# Reading a Binding Site: A Nanobody on a Phage Tail Assembly Chaperone

## The site and the starting design

Begin with a tryptophan. It sits on a helix of our target, a phage tail assembly chaperone from Gemmata, and offers a broad, flat, nonpolar surface. The binder is a nanobody, a single antibody domain that makes contact mainly through three loops, CDR1 to CDR3. Both chains are numbered sequentially from their first residue.

Target sequence: MTKEDLIAALKKKPITVTVGDVEVFVKPLTVAEKEKFAAWRKDNPGPIGVVGRLLAASLCDESGALLFAGPEEVADLDGALAEQVWDRVIEISGMGADPKKASSPSGQA
Starting binder sequence: QVQLQESGGGLVQAGGSLRLSCAASGSISSFSFMGWYRQAPGKEREFVATIFRRRYTEYADSVKGRFTISRDNAKNTVYLQMNSLKPEDTAVYYCAVISFPSLSGRDPIAYWGQGTQVTVSS

This is the structural model for those sequences.
């Protein structure tokens, strides 16, 4: 087993997301990309800029090479595509929390 | 036009809890953030929490672990459960719907509620 084989085995591969008749490739954010996003978030709290940055870091070709340089380049994407891809991006990168994951209401707040 | 109706503010003792609600009416893009901001006397309005669709949530560091945002898509309503309240949480809380003409986040369009007062006594 080579070092490259081990790295590939531990690294998530791009997934294909089908939107209508179109297929797109989505990769998870690497540790470095998550850290860069988190650092940016400290200076930019709230929702502005989040969607474009995460899409630009995730939309890729089949090999995992990014298609876009930054959020400005994804601005013209179809809204329906963005909505469906977004859910996959958040899921595969483990960046969202299900709001319903909170304790059962029967837990007596 | 988007109209926002807030409720649930009031006076509460430190350590207590409040639940804020905000119902949105009118045409809201499904690709919009709903959330909460607050403004204490003499301070700038600051971000508190946001939810996008059902899964993406973010919180200001000062409220993380104490506040929980949630959304009822059927009612187009967002909630903020505020637990373990501290005097520094005293502020006017504003509901916001933030839409983006561009996915890059340039030139966002924000709709604001009138605000609801939360006062936490020590």
């Amino acid at each position: 087993m080579t070092k490259e084989d081990l790295i590939a085995a531990l690294k998530k591969k791009p997934i294909t997301v089908t939107v209508g008749d179109v297929e797109v490739f989505v990769k998870p954010l690497t540790v470095a990309e998550k850290e860069k996003f988190a650092a940016w978030r400290k200076d930019n709290p709230g929702p502005i800029g989040v969607v474009g940055r995460l899409l630009a870091a995730s939309l890729c070709d089949e090999s995992g090479a990014l298609l876009f340089a930054g959020p400005e380049e994804v601005a013209d994407l179809d809204g329906a595509l963005a909505e469906q891809v977004w859910d996959r991006v958040i899921e595969i990168s483990g960046m969202g929390a299900d709001p319903k994951k909170a304790s059962s209401p029967s837990g007596q707040a | 036009q988007v109209q926002l109706q807030e409720s649930g503010g009031g006076l509460v003792q430190a350590g207590g809890s409040l639940r804020l609600s905000c119902a949105a009416s009118g045409s809201i893009s499904s690709f919009s953030f709903m959330g909460w901001y607050r403004q204490a006397p003499g301070k700038e309005r600051e971000f508190v929490a946001t939810i996008f669709r059902r899964r993406y949530t973010e919180y200001a560091d000062s409220v993380k672990g104490r506040f929980t945002i949630s959304r009822d898509n059927a009612k187009n309503t967002v909630y903020l459960q505020m637990n373990s309240l501290k005097p520094e949480d005293t502020a006017v809380y504003y509901c916001a719907v933030i839409s983006f003409p561009s996915l890059s986040g340039r030139d966002p369009i924000a709709y604001w509620g009138q605000g609801t007062q939360v006062t936490v006594s020590s």

That tryptophan is W86. Around it on the target lie acidic E83 and D87, nonpolar V50, V51 and I90, the loop residue P47, and basic R41. A second loop, G96 to P99, lies at one edge. The site is therefore mostly greasy, with charge around it.

Each mutant below changes two residues of the current working design, and only a predicted improvement replaces it. Structures and outcomes alike are computed; nobody has yet tested any of these effects at the bench.

## CDR2, beside W86 and R41

We look first at F52->L + R55->H. In the working design, F52 lies against the target's W86, while R55 only grazes E91, G96, A97 and D98. Predicted call: this mutant reduces binding, so the working design stays. The model finds no pose it trusts, so there are no new contacts to read. Histidine is shorter than arginine and usually carries less charge, which may matter here, but the two mutations cannot be separated.

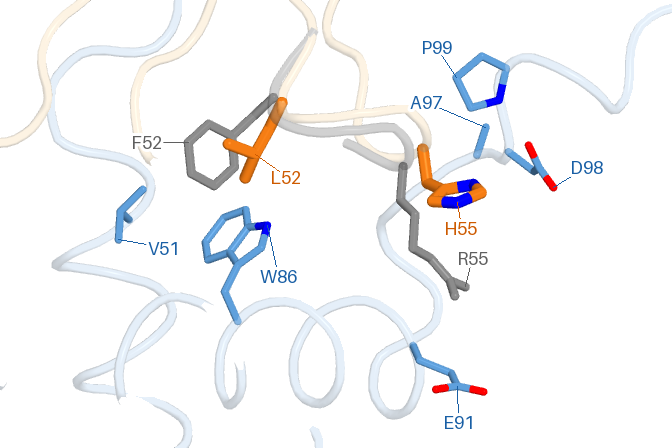
F52->L and R55->H laid onto the earlier design's pose, near the target's W86, A97 and P99; old side chains are gray, new ones orange, target residues blue. Here and below, any dashes link polar atoms that lie close in one sampled model; the description keeps to bonds found in a majority of the models.

Next comes E58->L + I109->Y. E58 pairs its negative charge with the target's R41 and also lies against it; I109 has no steady target contact. Assuming the binder acquires both mutations, the complex is predicted to be more stable, and this mutant becomes the working design. L58 still rests on R41, now without the salt bridge. Perhaps leucine suits the nonpolar stretch of the arginine side chain. Y109 touches nothing steadily, so its share is unknown.

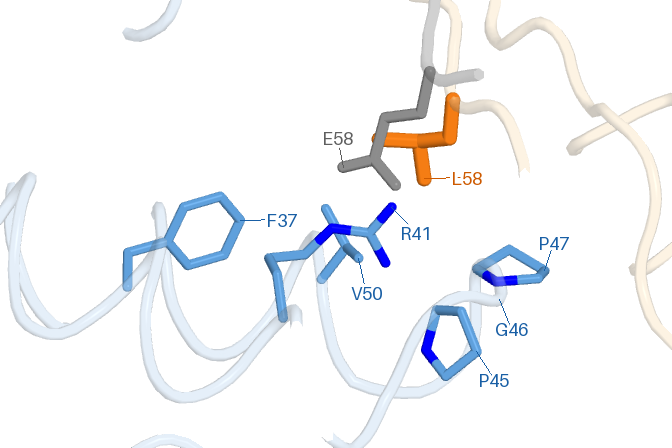
E58->L, with the target's R41, P45 and P47 among the residues drawn.

## CDR3 and CDR1, from A75 to P47

Here S99->E + L103->K is examined. S99 has no steady contact. L103 packs among the target's A75, L77, D78, G79 and A82, and its backbone hydrogen-bonds with L77. Binding is predicted to be about the same, and the working design is kept. Neither E99 nor K103 holds a steady contact in the model. The lost L103 contacts are apparently not decisive, though the contacts do not show what makes up for them.

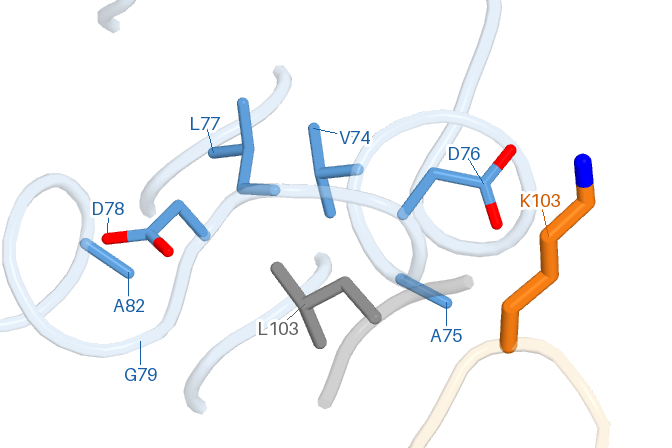
L103->K, with the target's A75, L77, D78 and A82 among the residues drawn.

With F33->L + I98->R we reach P47. F33 touches the target's P47 and V51, and I98 also sits on P47. The predicted affinity falls steeply, and the working design stands. No reliable pose remains. R98 would bring a charge to a nonpolar contact, and L33 gives up an aromatic ring; either could contribute.

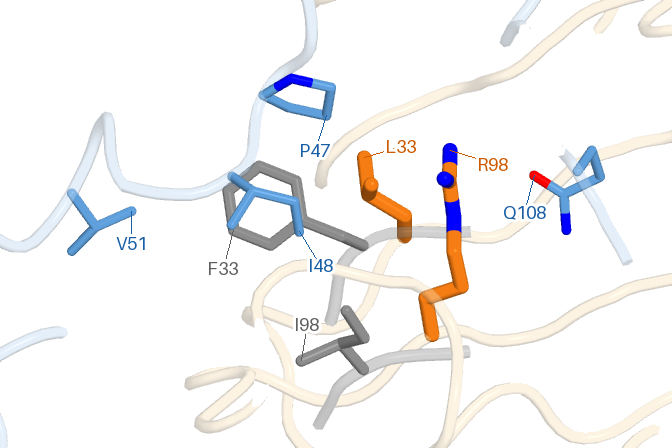
F33->L and I98->R, with the target's P47, I48 and V51 among the residues drawn.

Now consider L58->N + I98->L. L58 covers the target's R41, and I98 rests on P47. Predicted call: binding is strongly reduced, and nothing is carried forward. The model cannot place this mutant with confidence. Asparagine is polar and smaller than leucine, so it may cover R41 less well, but I98->L changes at the same time.

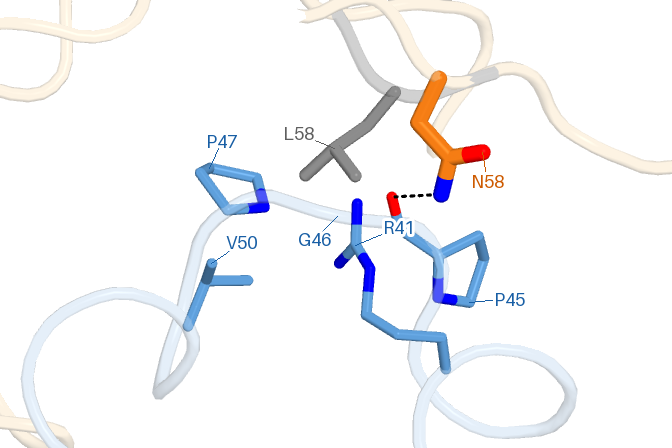
L58->N, with the target's R41, P45 and P47 among the residues drawn.

Suppose the binder acquires F33->V + S104->F. F33 holds its place against the target's P47 and V51; S104 just brushes A75 and L77. The complex is predicted to be far less stable, so the working design is unchanged. Its pose is lost too. Valine is smaller than phenylalanine and has no ring, a plausible cost at P47, while F104 adds bulk whose effect we cannot isolate.

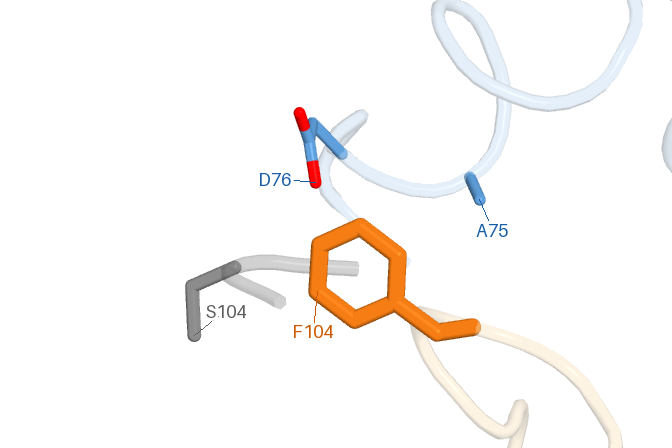
S104->F laid onto the earlier design's pose, beside the target's A75 and D76.

## Y56 and its neighbours

The mutant Y56->L + S104->N alters the widest contact in CDR2. Y56 reaches the target's V50, L54, W86, I90 and M95, and S104 grazes A75 and L77. Binding is predicted to be severely diminished, and the working design remains. No dependable pose emerges. Leucine is nonpolar but smaller and not aromatic, so it probably fills this broad surface less completely.

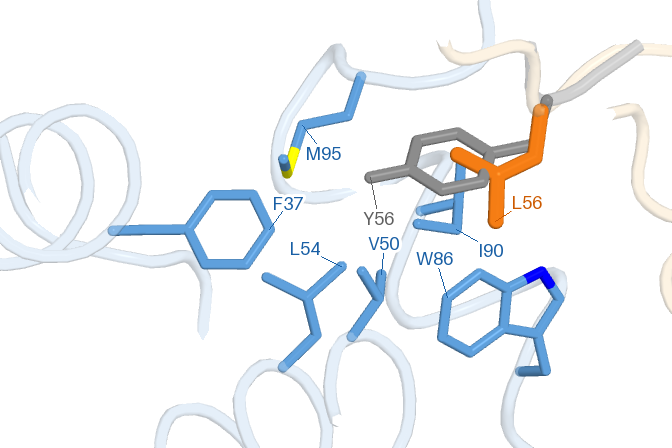
Y56->L laid onto the earlier design's pose, with the target's V50, W86 and I90 among the residues drawn.

With R55->N + L58->P introduced, two CDR2 contacts are at stake: R55 against the target's G96, and L58 against R41. The predicted affinity drops a long way, and the working design holds its place. The model gives no trustworthy complex. Proline restricts the backbone and asparagine is shorter and uncharged; either may be to blame.

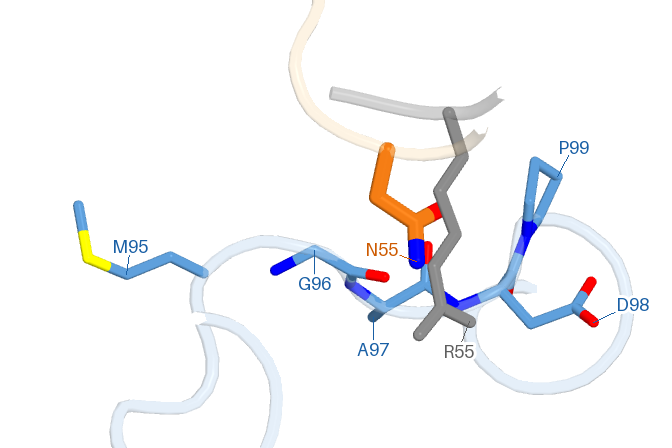
R55->N laid onto the earlier design's pose, with the target's G96, A97 and P99 among the residues drawn.

Turn to Y56->R + L103->I. Y56 again covers the target's V50, L54, W86, I90 and M95; L103 packs from A75 to A82 and shares its backbone hydrogen bond with L77. Predicted call: a large loss of binding, with the working design retained. Confidence in the pose disappears. A positive charge among those nonpolar residues is a likely problem, though L103->I may add to it.

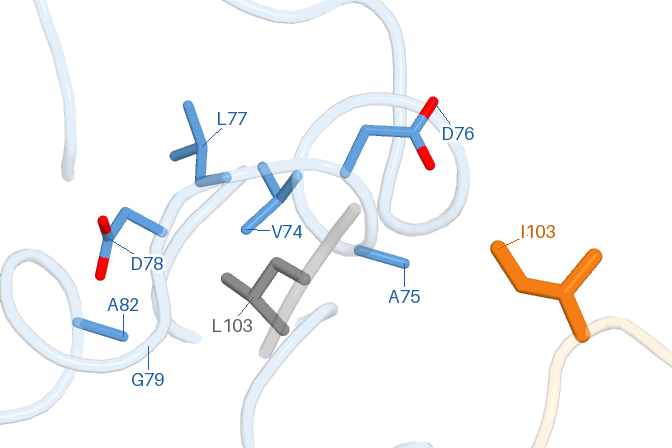
L103->I laid onto the earlier design's pose, with the target's A75, L77 and A82 among the residues drawn.

If the binder takes on F33->I + S102->D, F33 gives up its ring against the target's P47 and V51, while S102 starts with no steady contact. The resulting complex is predicted to be much less stable, and the working design continues. Again no pose can be relied on. Isoleucine is greasy but not aromatic, which may be the shortfall; D102 also adds a charge.

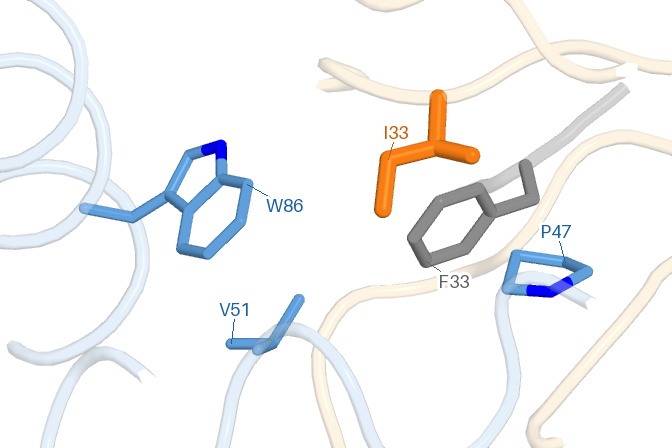
F33->I, with the target's P47, V51 and W86 drawn.

Y56->L returns in the mutant Y56->L + L103->M. The old contacts are the same as before: Y56 on the target's V50, L54, W86, I90 and M95, L103 on A75, L77, D78, G79 and A82. Binding is predicted to be greatly diminished, so the working design does not change. The pose is once more unresolved. The loss of the tyrosine ring is a reasonable suspect, but not a proven one.

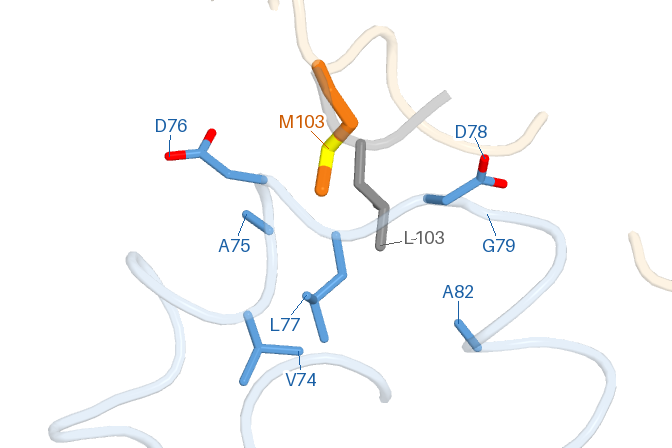
L103->M laid onto the earlier design's pose, with the target's A75, L77 and A82 among the residues drawn.

## R41, P47 and E83

With L58->G + S104->L, the contact on the target's R41 is altered together with S104's light touch on A75 and L77. The predicted affinity falls, and the working design stays. Here a pose does appear, but shifted. G58 only skims R41 and P45, while L104 gains V51 and A75. Y56 picks up F37 but loses W86 and I90. Glycine has no side chain to cover R41, which may help explain the loss.

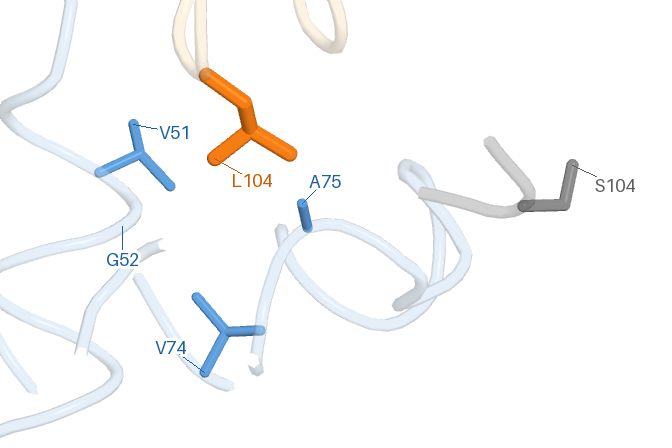
S104->L, with the old binder laid onto the new pose, near the target's V51 and A75.

We now try F33->Y + S102->D. F33 sits on the target's P47 and V51, and S102 has no steady contact. Predicted call: binding is strongly reduced, leaving the working design in place. The model settles on no pose. Tyrosine keeps the ring but adds a polar hydroxyl, which may be unwelcome in a nonpolar spot. D102 remains a second possible cause.

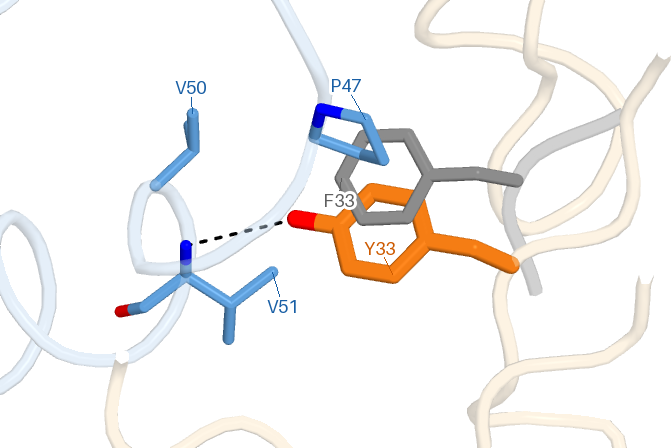
F33->Y, with the target's P47, V50 and V51 drawn.

Let the binder acquire R53->N + L58->D. R53 forms salt bridges with the target's E83 and D87 and lies against W86; L58 covers R41. The complex is predicted to be less stable, and the working design is kept. The pose shifts. D58 does form a salt bridge with R41, yet N53 merely skims E83 and D87. Losing the positive charge at 53 probably hurts.

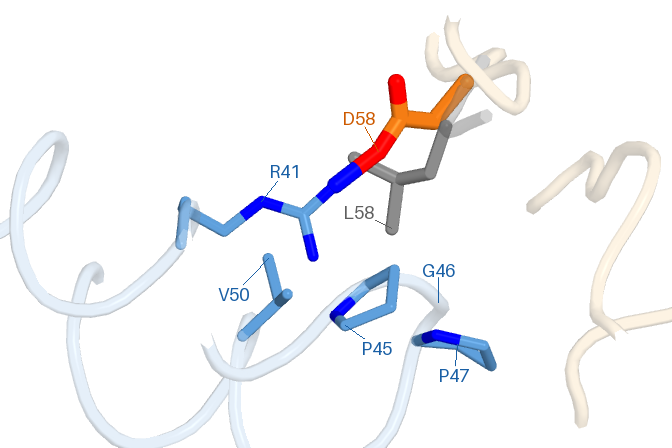
L58->D, with the target's R41, P45 and P47 among the residues drawn.

## W86 again, and the loop from G96 to P99

Here F52->L + L103->K is examined. F52 rests on the target's W86, and L103 packs from A75 to A82, with its backbone hydrogen bond to L77. Binding is predicted to be enhanced, and this mutant becomes the working design. L52 keeps the W86 contact, while K103 just grazes D76. Leucine is evidently greasy enough for W86, but the contacts do not explain the gain itself.

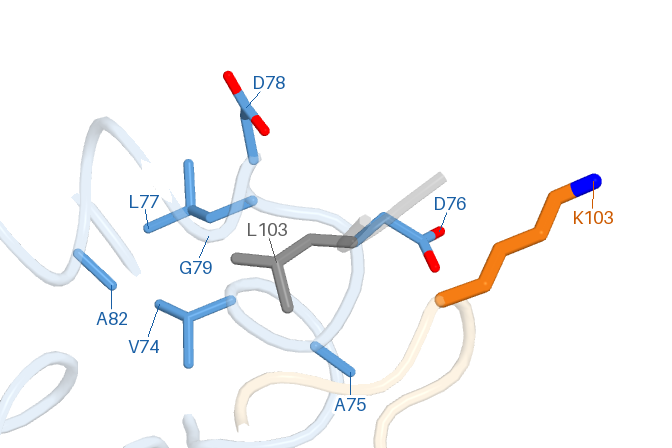
L103->K, with the target's A75, D76 and L77 among the residues drawn.

With L52->I + T57->N introduced, we alter the new leucine on the target's W86 and T57, which has no steady contact. The predicted affinity falls, so the working design stays. I52 still meets W86 and adds V51, but Y56 loses V50 and F100 loses V51. Those losses may matter; the contacts offer only a partial explanation.

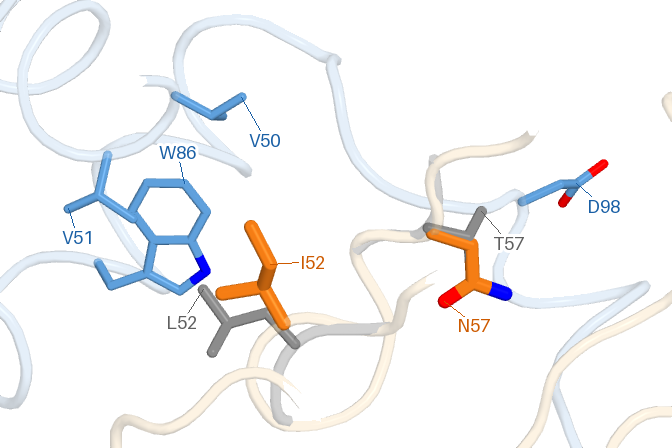
L52->I and T57->N, with the target's V50, V51 and W86 among the residues drawn.

The mutant R55->Y + Y59->F comes next. R55 grazes the target's D87, G96 and A97, and Y59 has no steady contact. Predicted call: this enhances binding, and the mutant becomes the working design. Y55 now lies on A97 and P99, and F59 brushes R41. R53 gains a hydrogen bond to the backbone of E83, while S30 loses its own bond to E83. An aromatic ring plausibly suits the alanine and proline better than arginine does.

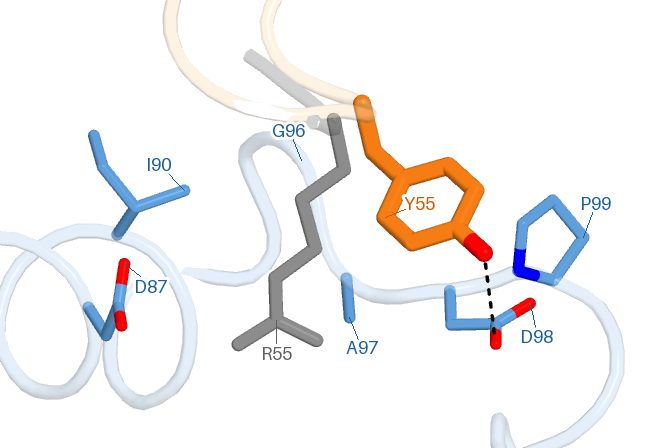
R55->Y, with the target's G96, A97 and P99 among the residues drawn.

## CDR1 on W86, and the edge of the site

Suppose the binder acquires F31->Q + R53->Y. F31 packs against the target's V51, A82, E83 and W86; R53 holds E83 and D87 by salt bridges and hydrogen-bonds to the backbone of E83. The complex is predicted to be far less stable, and the working design remains. In a shifted pose, Q31 touches only G79, and Y53 lies on E83 and W86 without a charge to offer. D61 also loses its salt bridge with K42. Swapping a greasy ring and a positive charge for neutral polar groups likely costs both kinds of contact.

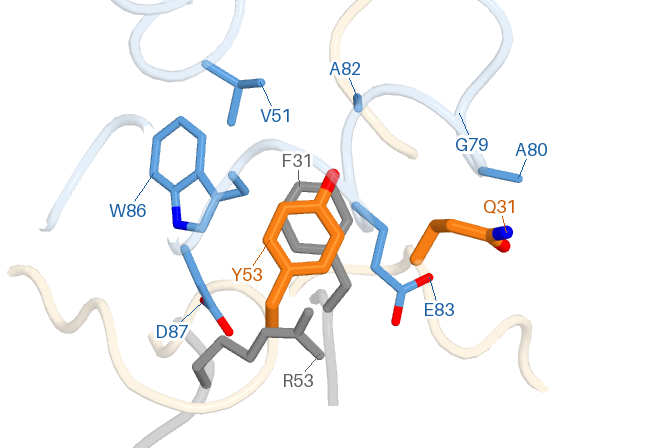
F31->Q and R53->Y, with the target's G79, E83, W86 and D87 among the residues drawn.

Finally, Y55->S + R106->Y is examined. Y55 covers the target's A97 and P99, and R106 lies on A75. Binding is predicted to be drastically diminished, and the working design is untouched. No credible pose is left. Serine is too small to replace the tyrosine's contacts, a likely factor, though R106->Y changes too.

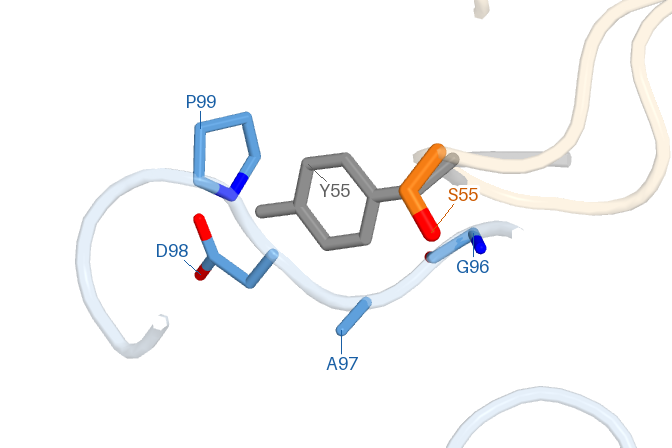
Y55->S laid onto the earlier design's pose, with the target's A97 and P99 among the residues drawn.

The best design overall is therefore the one carrying E58->L, I109->Y, F52->L, L103->K, R55->Y and Y59->F. It is predicted to bind far better than the start, with moderate confidence in its interface.

Final binder sequence: QVQLQESGGGLVQAGGSLRLSCAASGSISSFSFMGWYRQAPGKEREFVATILRRYYTLFADSVKGRFTISRDNAKNTVYLQMNSLKPEDTAVYYCAVISFPSKSGRDPYAYWGQGTQVTVSS

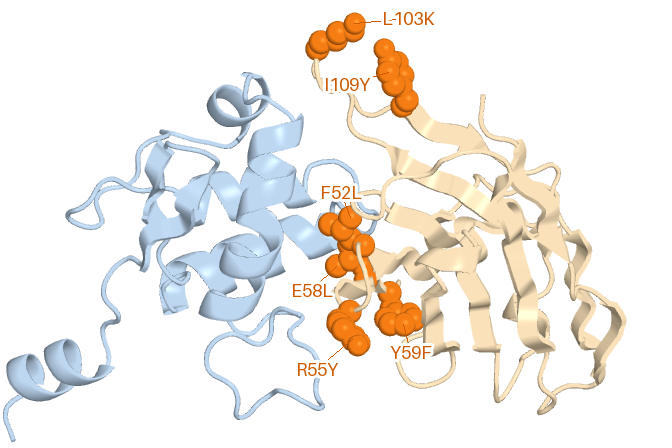
The whole final complex, target pale blue and binder pale orange, with the side chains that differ from the start as orange spheres.

## What this target wants from a binder

The predictions favor a greasy, largely aromatic core with a positive charge beside it. At 33, phenylalanine faces the target's P47 and V51; leucine, valine, isoleucine and tyrosine all appear in mutants that fare far worse, though always with a partner mutation. At 56, tyrosine spans V50 to M95 across W86, and neither leucine nor arginine serves in its place. F31 also looks worth keeping on W86.

At 53, the predictions favor arginine, facing E83 and D87. At 58, they favor leucine over R41: glutamate and aspartate can each form a salt bridge there, yet neither appears in a better design. At 52, leucine works on W86, and isoleucine looks weaker. At 55, tyrosine suits A97 and P99.

Position 103 tolerates lysine, so its many contacts mislead as a guide to importance. Position 104 stays unresolved, since every change there came with another. The predictions advise against putting charge or small polar groups into the greasy core, and against removing the positive charge that faces E83 and D87.